A protein helix offers no deep pocket, so a binder has to pay for displacing water by matching the shape and polarity of a long, curved surface. Here that surface belongs to a methyl-accepting chemotaxis protein (MCP) signaling domain protein from Vibrionaceae, and the binder is a helical miniprotein of 79 residues.

Target sequence: MADEQNNYIDQATSIAIQDAVDNIRNVTDICNTASGVAMAKLLEGGDKVTCLTTIAESNQLIANAIENYEKIVSLSIECRQKNAETSRVNKPKKRFLIF

Starting binder: GARALQQRAIRILRLLEENLDSDDPEVKERIRREARSLAQDSARNFGRNAKSPEEAEAVQDYFDGKGTLEEAAAVVFPD

Backbone model:
Amino acid sequence: MADEQNNYIDQATSIAIQDAVDNIRNVTDICNTASGVAMAKLLEGGDKVTCLTTIAESNQLIANAIENYEKIVSLSIECRQKNAETSRVNKPKKRFLIF
Amino acid sequence: GARALQQRAIRILRLLEENLDSDDPEVKERIRREARSLAQDSARNFGRNAKSPEEAEAVQDYFDGKGTLEEAAAVVFPD
Repeated sequence: MADEQNNYIDQATSIAIQDAVDNIRNVTDICNTASGVAMAKLLEGGDKVTCLTTIAESNQLIANAIENYEKIVSLSIECRQKNAETSRVNKPKKRFLIF
Repeated sequence: GARALQQRAIRILRLLEENLDSDDPEVKERIRREARSLAQDSARNFGRNAKSPEEAEAVQDYFDGKGTLEEAAAVVFPD
């Protein structure tokens, strides 16, 4: 059965999930680079406030990226479920209008 | 990949918190080496998967001491 609207929504939600995974990877890598440098500097006599702040902010950014991913996955599942329920009615999409 | 590096980061941070006030130079040097190795591996992993050469260069420059964290952050998070 050819259901082109469901294929579009599945592609869009898959792209959103992939983008969120890529974001976790990028955030984690740069934050662990910064955190590792800060931990080494702290043990070498670096400024304690600056180093501890970098570590704390890095860990918080990683946690935020993971939470964002989990929220995107949850919304994507809900979006796919709602679209499957409404696709039987075959509702037209207004984005083909000029506005 | 990034998950394994994150688990290393948490373990090293825990070691640091437990030993921050220690007077034992061997323990501190071991933690310092592990922290430096984590940073090196994380920067290399970022470079393999960077969205652009500019991002990869900025993070590597920061690790190499040629750039600042603020400069790298501005490239990676341009908001």

All structures and binding outcomes here are computed predictions, with no experimental measurements behind them. Each trial mutates the parent sequence, meaning the best design so far, and is compared with it. Mutated residues always belong to the binder.

Trial 1 is L16I+V59I. L16, in helix 1, rests against the target's M39, L42 and L43, while V59, in helix 3, meets its I30. The variant is predicted to bind much worse, and no reliable bound arrangement emerges. Both mutations preserve hydrophobicity but alter shape: one moves a branch closer to the backbone, and the other adds a carbon. Either could spoil a close fit, and their effects cannot be separated.

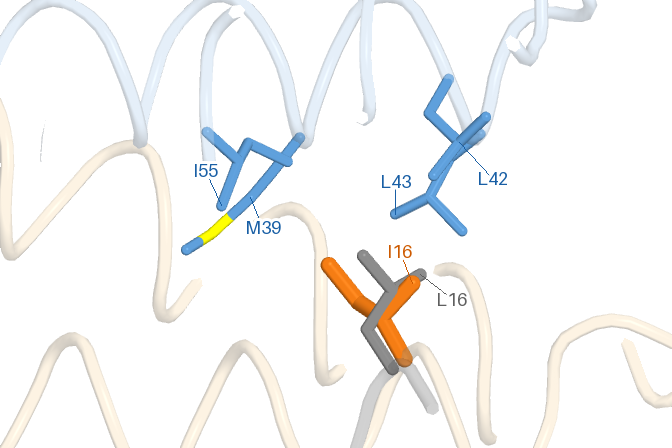
L16I beside target M39, L42, L43 and I55, with the old side chain in gray, the new one in orange and target residues in blue. These views use one predicted model apiece and draw its polar contacts as dashes; the text counts only contacts that most of the models share.

Trial 2, A35L, enlarges a helix 2 alanine that lies against target G36, M39 and A40. In the models, it appears to compromise binding severely, leaving the binder's placement uncertain. Glycine has no side chain, so G36 lets a neighboring helix come very close. A methyl group probably fits this gap where leucine would force the helices apart.

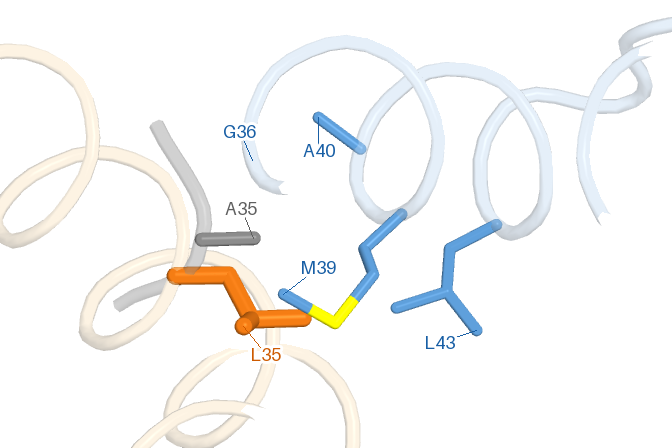
A35L overlaid on the parent's pose, with target G36, M39, A40 and L43.

Trial 3, S42T, adds a methyl group to a helix 2 serine nestled among target D29, N32 and T33. Carrying it, the binder is expected to bind far worse than the parent sequence. No trustworthy contacts can be assigned, but because the hydroxyl survives, the likely difficulty is threonine's extra bulk or its weaker preference for helices.

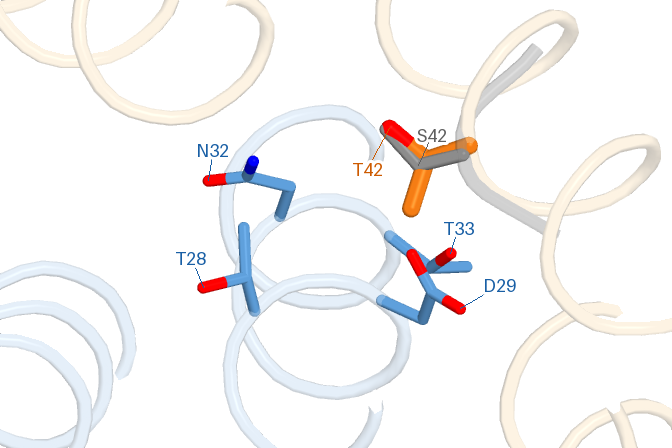
S42T with target T28, D29, N32 and T33.

Trial 4, S42F+V59F, puts aromatic rings in place of that same serine and of the valine beside target I30. Compared with the parent sequence, the pair is predicted to reduce affinity sharply, and the complex is poorly defined. Crowding at position 42 would agree with the threonine result, although V59F may also contribute.

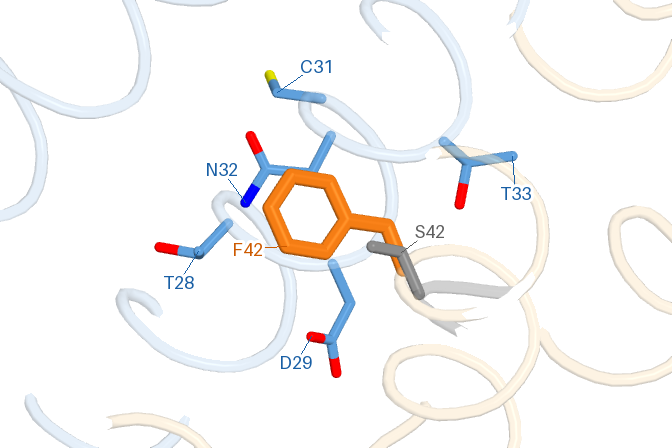
S42F superimposed on the parent's pose, with target T28, D29, C31, N32 and T33.

Trial 5, Y62R, replaces a helix 3 tyrosine that covers target T33, A34 and V37. The Y62R variant is computed to bind worse. Arginine finds no lasting contact and the binder shifts: its F46 gains target I30 and its A72 gains V37, while its L69 leaves A34 and its F77 leaves V27 and I30. A charged, flexible side chain is probably a poor cover for this largely nonpolar patch.

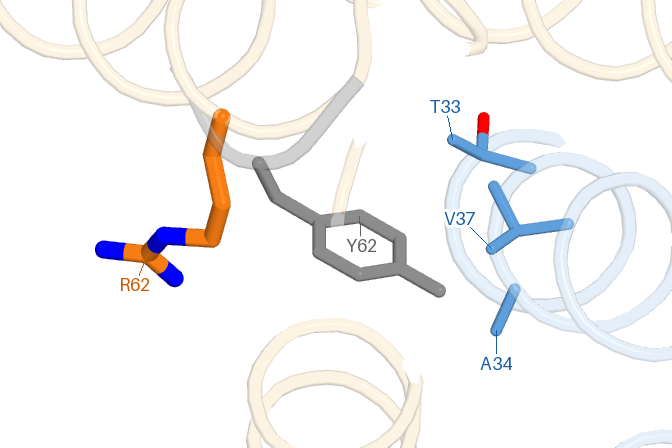
Y62R with target T33, A34 and V37.

Trial 6, I31V, trims one carbon from a helix 2 residue that touches target L43. By prediction, the mutation greatly weakens binding, and the binder has no dependable position on the target. Valine may fall short of L43 or support the binder's own core less well, but the original contact alone does not explain so large an effect.

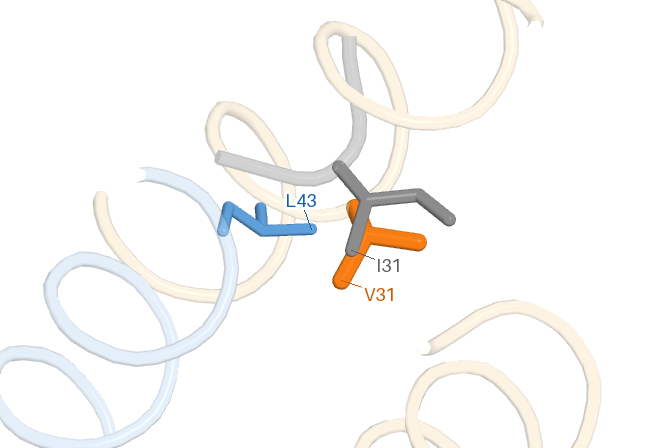
I31V with target L43.

Trial 7 is R32L+A43Y, both in helix 2. R32 lies along target A40, L43 and E44, forming a salt bridge with the glutamate, and A43 shares a backbone hydrogen bond with target T33. With both mutations, modelled binding is much poorer than that of the parent sequence, and no clear docking is found. Leucine cannot pair with a charge, and tyrosine may be too large for so close an approach. Either or both could be responsible.

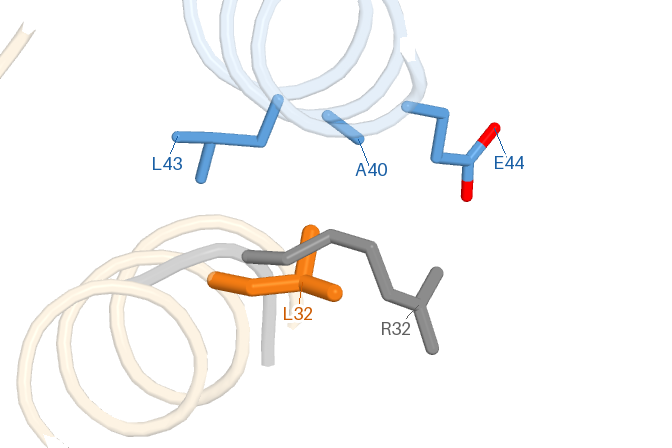
R32L with target A40, L43 and E44.

Trial 8, L16W+L69W, changes the leucine facing target M39, L42 and L43 and a helix 4 leucine against target A34. Relative to the parent sequence, the pair is predicted to lower affinity greatly. The bound geometry is unresolved. Tryptophan's rigid double ring plausibly overfills one or both sites, despite offering more hydrophobic surface.

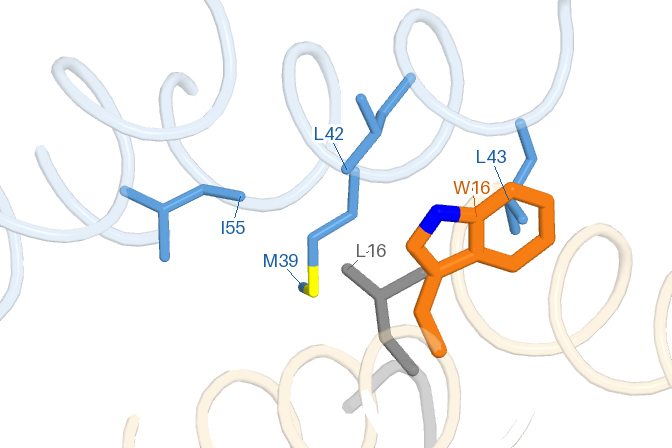
L16W overlaid on the parent's pose, with target M39, L42, L43 and I55.

Trial 9, L20M, alters a leucine in the loop after helix 1, where it contacts target L42. The L20M variant is expected to bind far worse, and its contacts cannot be placed reliably. Methionine is similar in size but unbranched and more flexible, so it may hold the loop less firmly.

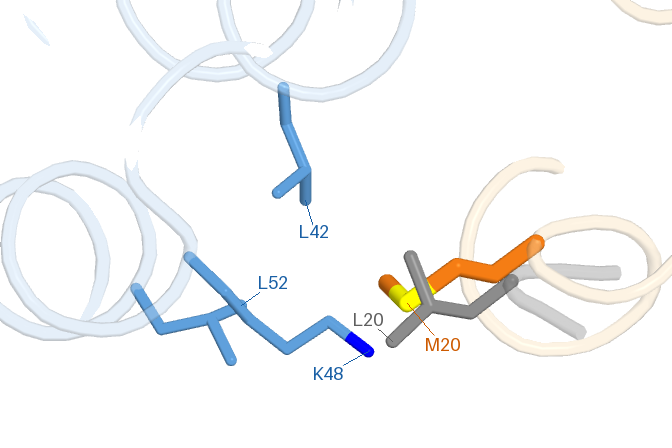
L20M with target L42, K48 and L52.

Trial 10, L20F, exchanges the same leucine, next to target L42, for phenylalanine. In the calculations, this appears to impair binding heavily, again without a well-defined complex. Since both a flexible chain and a flat ring fare poorly, leucine's particular shape may matter, perhaps to the loop's conformation as much as to the target contact.

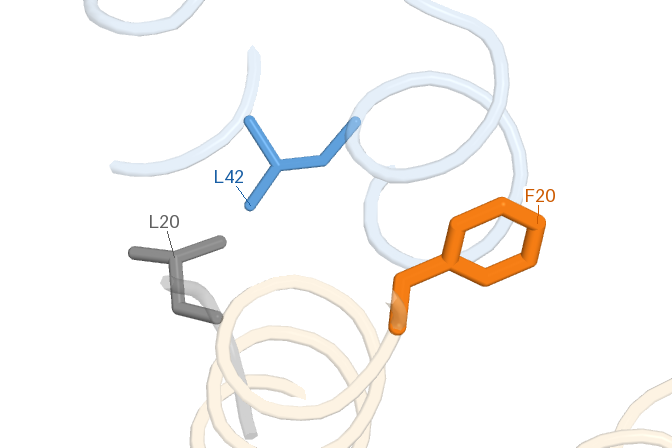
L20F superimposed on the parent's pose, with target L42.

Trial 11, A73L, lengthens a helix 4 alanine that has no consistent contact with the target. Carrying A73L, the binder is predicted to bind better than the parent sequence, which is still the starting design. The leucine just grazes target I30. It may extend the hydrophobic cover there or steady helix 4, though such light contact is an incomplete explanation. A73L is carried forward in the new parent sequence.

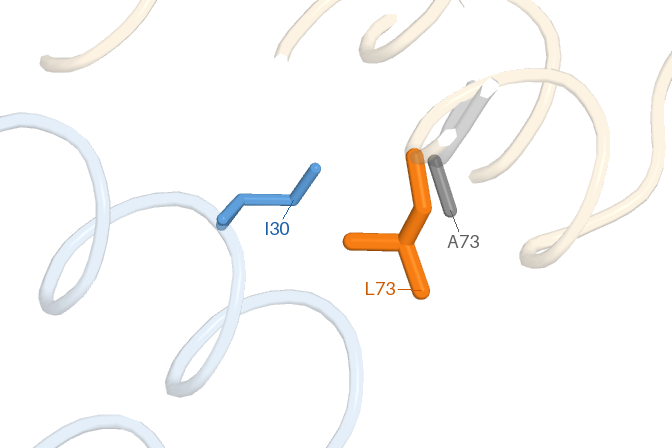
A73L with target I30.

Trial 12, Y62I+F63A, removes neighboring aromatic rings from helix 3. Y62 lies over target T33, A34 and V37, whereas F63 now only brushes T33 and V37. Compared with the parent sequence, the pair is predicted to enhance affinity. I62 keeps T33 and A34, and A63 retains the same glancing contacts. Elsewhere, binder R36 gains a salt bridge to target E44 and binder V59 reaches T33, while binder L20, N49 and F77 lose target L42, R25 and I30, respectively.

Smaller side chains may let the helices settle differently, and isoleucine, unlike arginine, keeps position 62 nonpolar. Neither mutation can be credited alone, and both join A73L in the parent sequence.

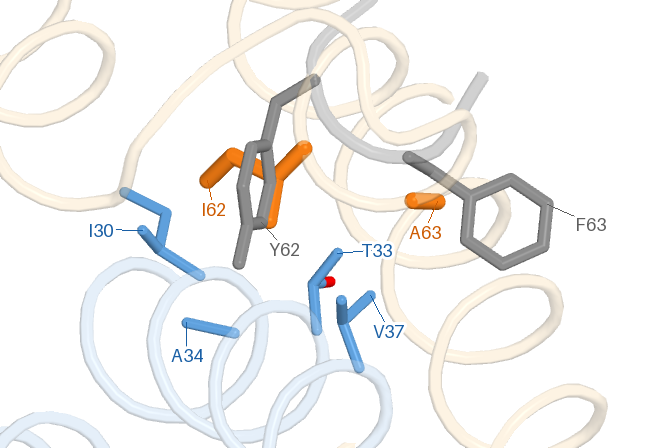
Y62I+F63A with target I30, T33, A34 and V37.

Trial 13, Q6Y, replaces a helix 1 glutamine that meets target T28 in the current parent sequence. The Q6Y variant is computed to bind about as well. Tyrosine keeps T28 and also reaches the target's N32 and I62, so broader contact need not bring a predicted benefit. Perhaps the added packing only offsets the cost of accommodating the ring. Q6 stays.

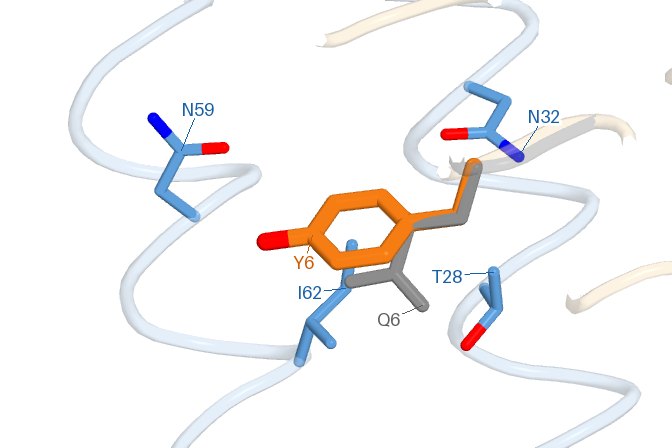
Q6Y with target T28, N32, N59 and I62.

Trial 14, A2G, removes a methyl group that touches target R25 and T28 from the start of helix 1. In the models, it appears to be neutral. Glycine makes no persistent contact, while binder S42 picks up target D29. This end of the helix probably contributes little, and the parent sequence is unchanged.

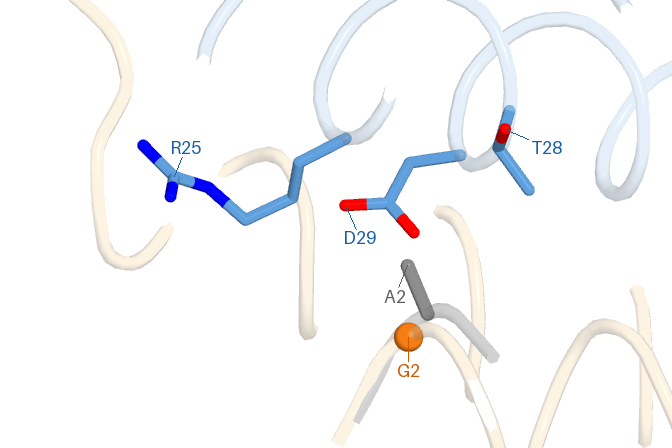
A2G with target R25, T28 and D29.

Trial 15, V59R, introduces a charge where valine sits against target I30 and T33. With V59R, the binder is expected to bind much worse than the parent sequence. Arginine gives up those contacts and merely skims target N26. Binder L69 gains target L61, and binder A2 loses T28. The charged group probably turns toward water, abandoning the compact nonpolar packing that valine supplies.

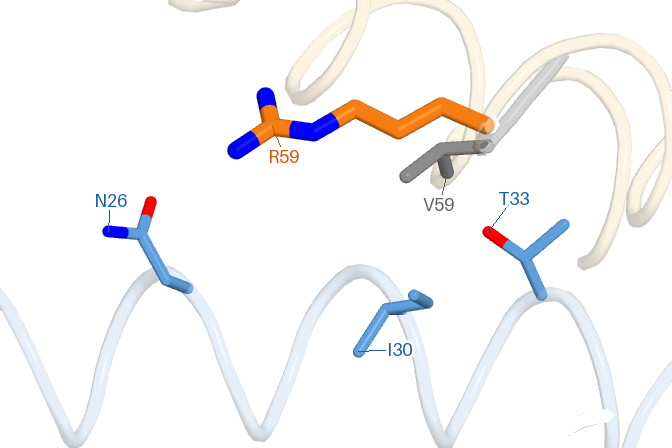
V59R with target N26, I30 and T33.

Trial 16 is R3I+F46G. R3, in helix 1, has no regular partner on the target. F46, in helix 2, spreads over target N26, D29 and I30 and has a backbone hydrogen bond with D29. Against the parent sequence, the pair is predicted to reduce affinity. I3 remains disengaged, and G46 keeps only the hydrogen bond. Lost ring packing and glycine's flexibility are plausible causes, although an effect of R3I cannot be excluded.

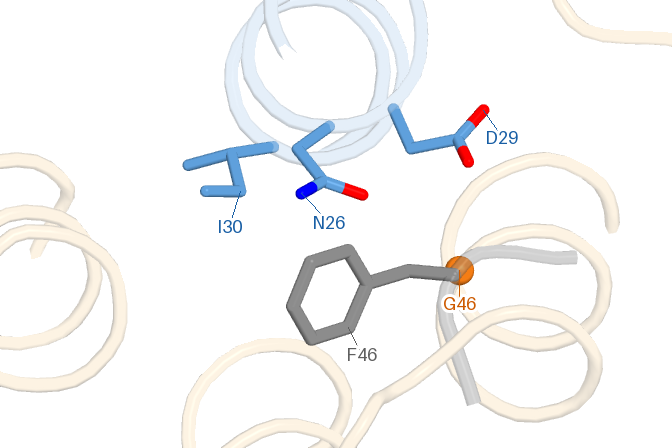
F46G with target N26, D29 and I30.

The best design overall is Y62I+F63A+A73L, from trial 12. It is predicted to bind far better than the starting binder, and its interface is modelled with confidence.

Final binder: GARALQQRAIRILRLLEENLDSDDPEVKERIRREARSLAQDSARNFGRNAKSPEEAEAVQDIADGKGTLEEALAVVFPD

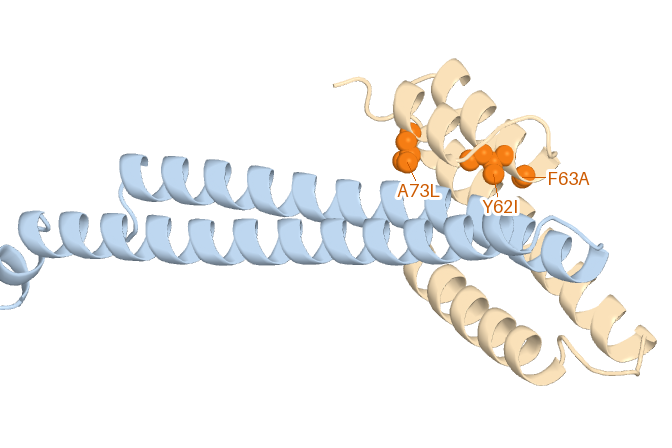
The whole final complex, with the target in pale blue, the binder in pale orange and the side chains changed by Y62I+F63A+A73L as orange spheres.

The predictions favor a binder whose helix 2 lies close along the target, with small residues at 35 and 42 facing the stretch from target N32 to A40. Binder A39 and A43 share this face, though neither is varied alone. At one end, binder I12, L13, L16 and I31 supply aliphatic packing around target M39 and L43, with leucine preferred at loop position 20, and binder R32 and R36 pair with target E44. At the other, binder N45 hydrogen-bonds to target D29, and the ring of F46 covers the adjacent surface.

Around target I30, T33 and A34, the predictions favor aliphatic side chains at binder positions 59, 62, 69, 73 and 76, with isoleucine at 62 accompanied by alanine at 63. Positions 2 and 6 tolerate the changes tried. The models argue against added bulk at 35 or 42, a shorter side chain at 31, and arginine at 59 or 62. Even a conservative mutation can carry a large predicted cost on this target, so side chains should be matched by shape as well as by chemical class.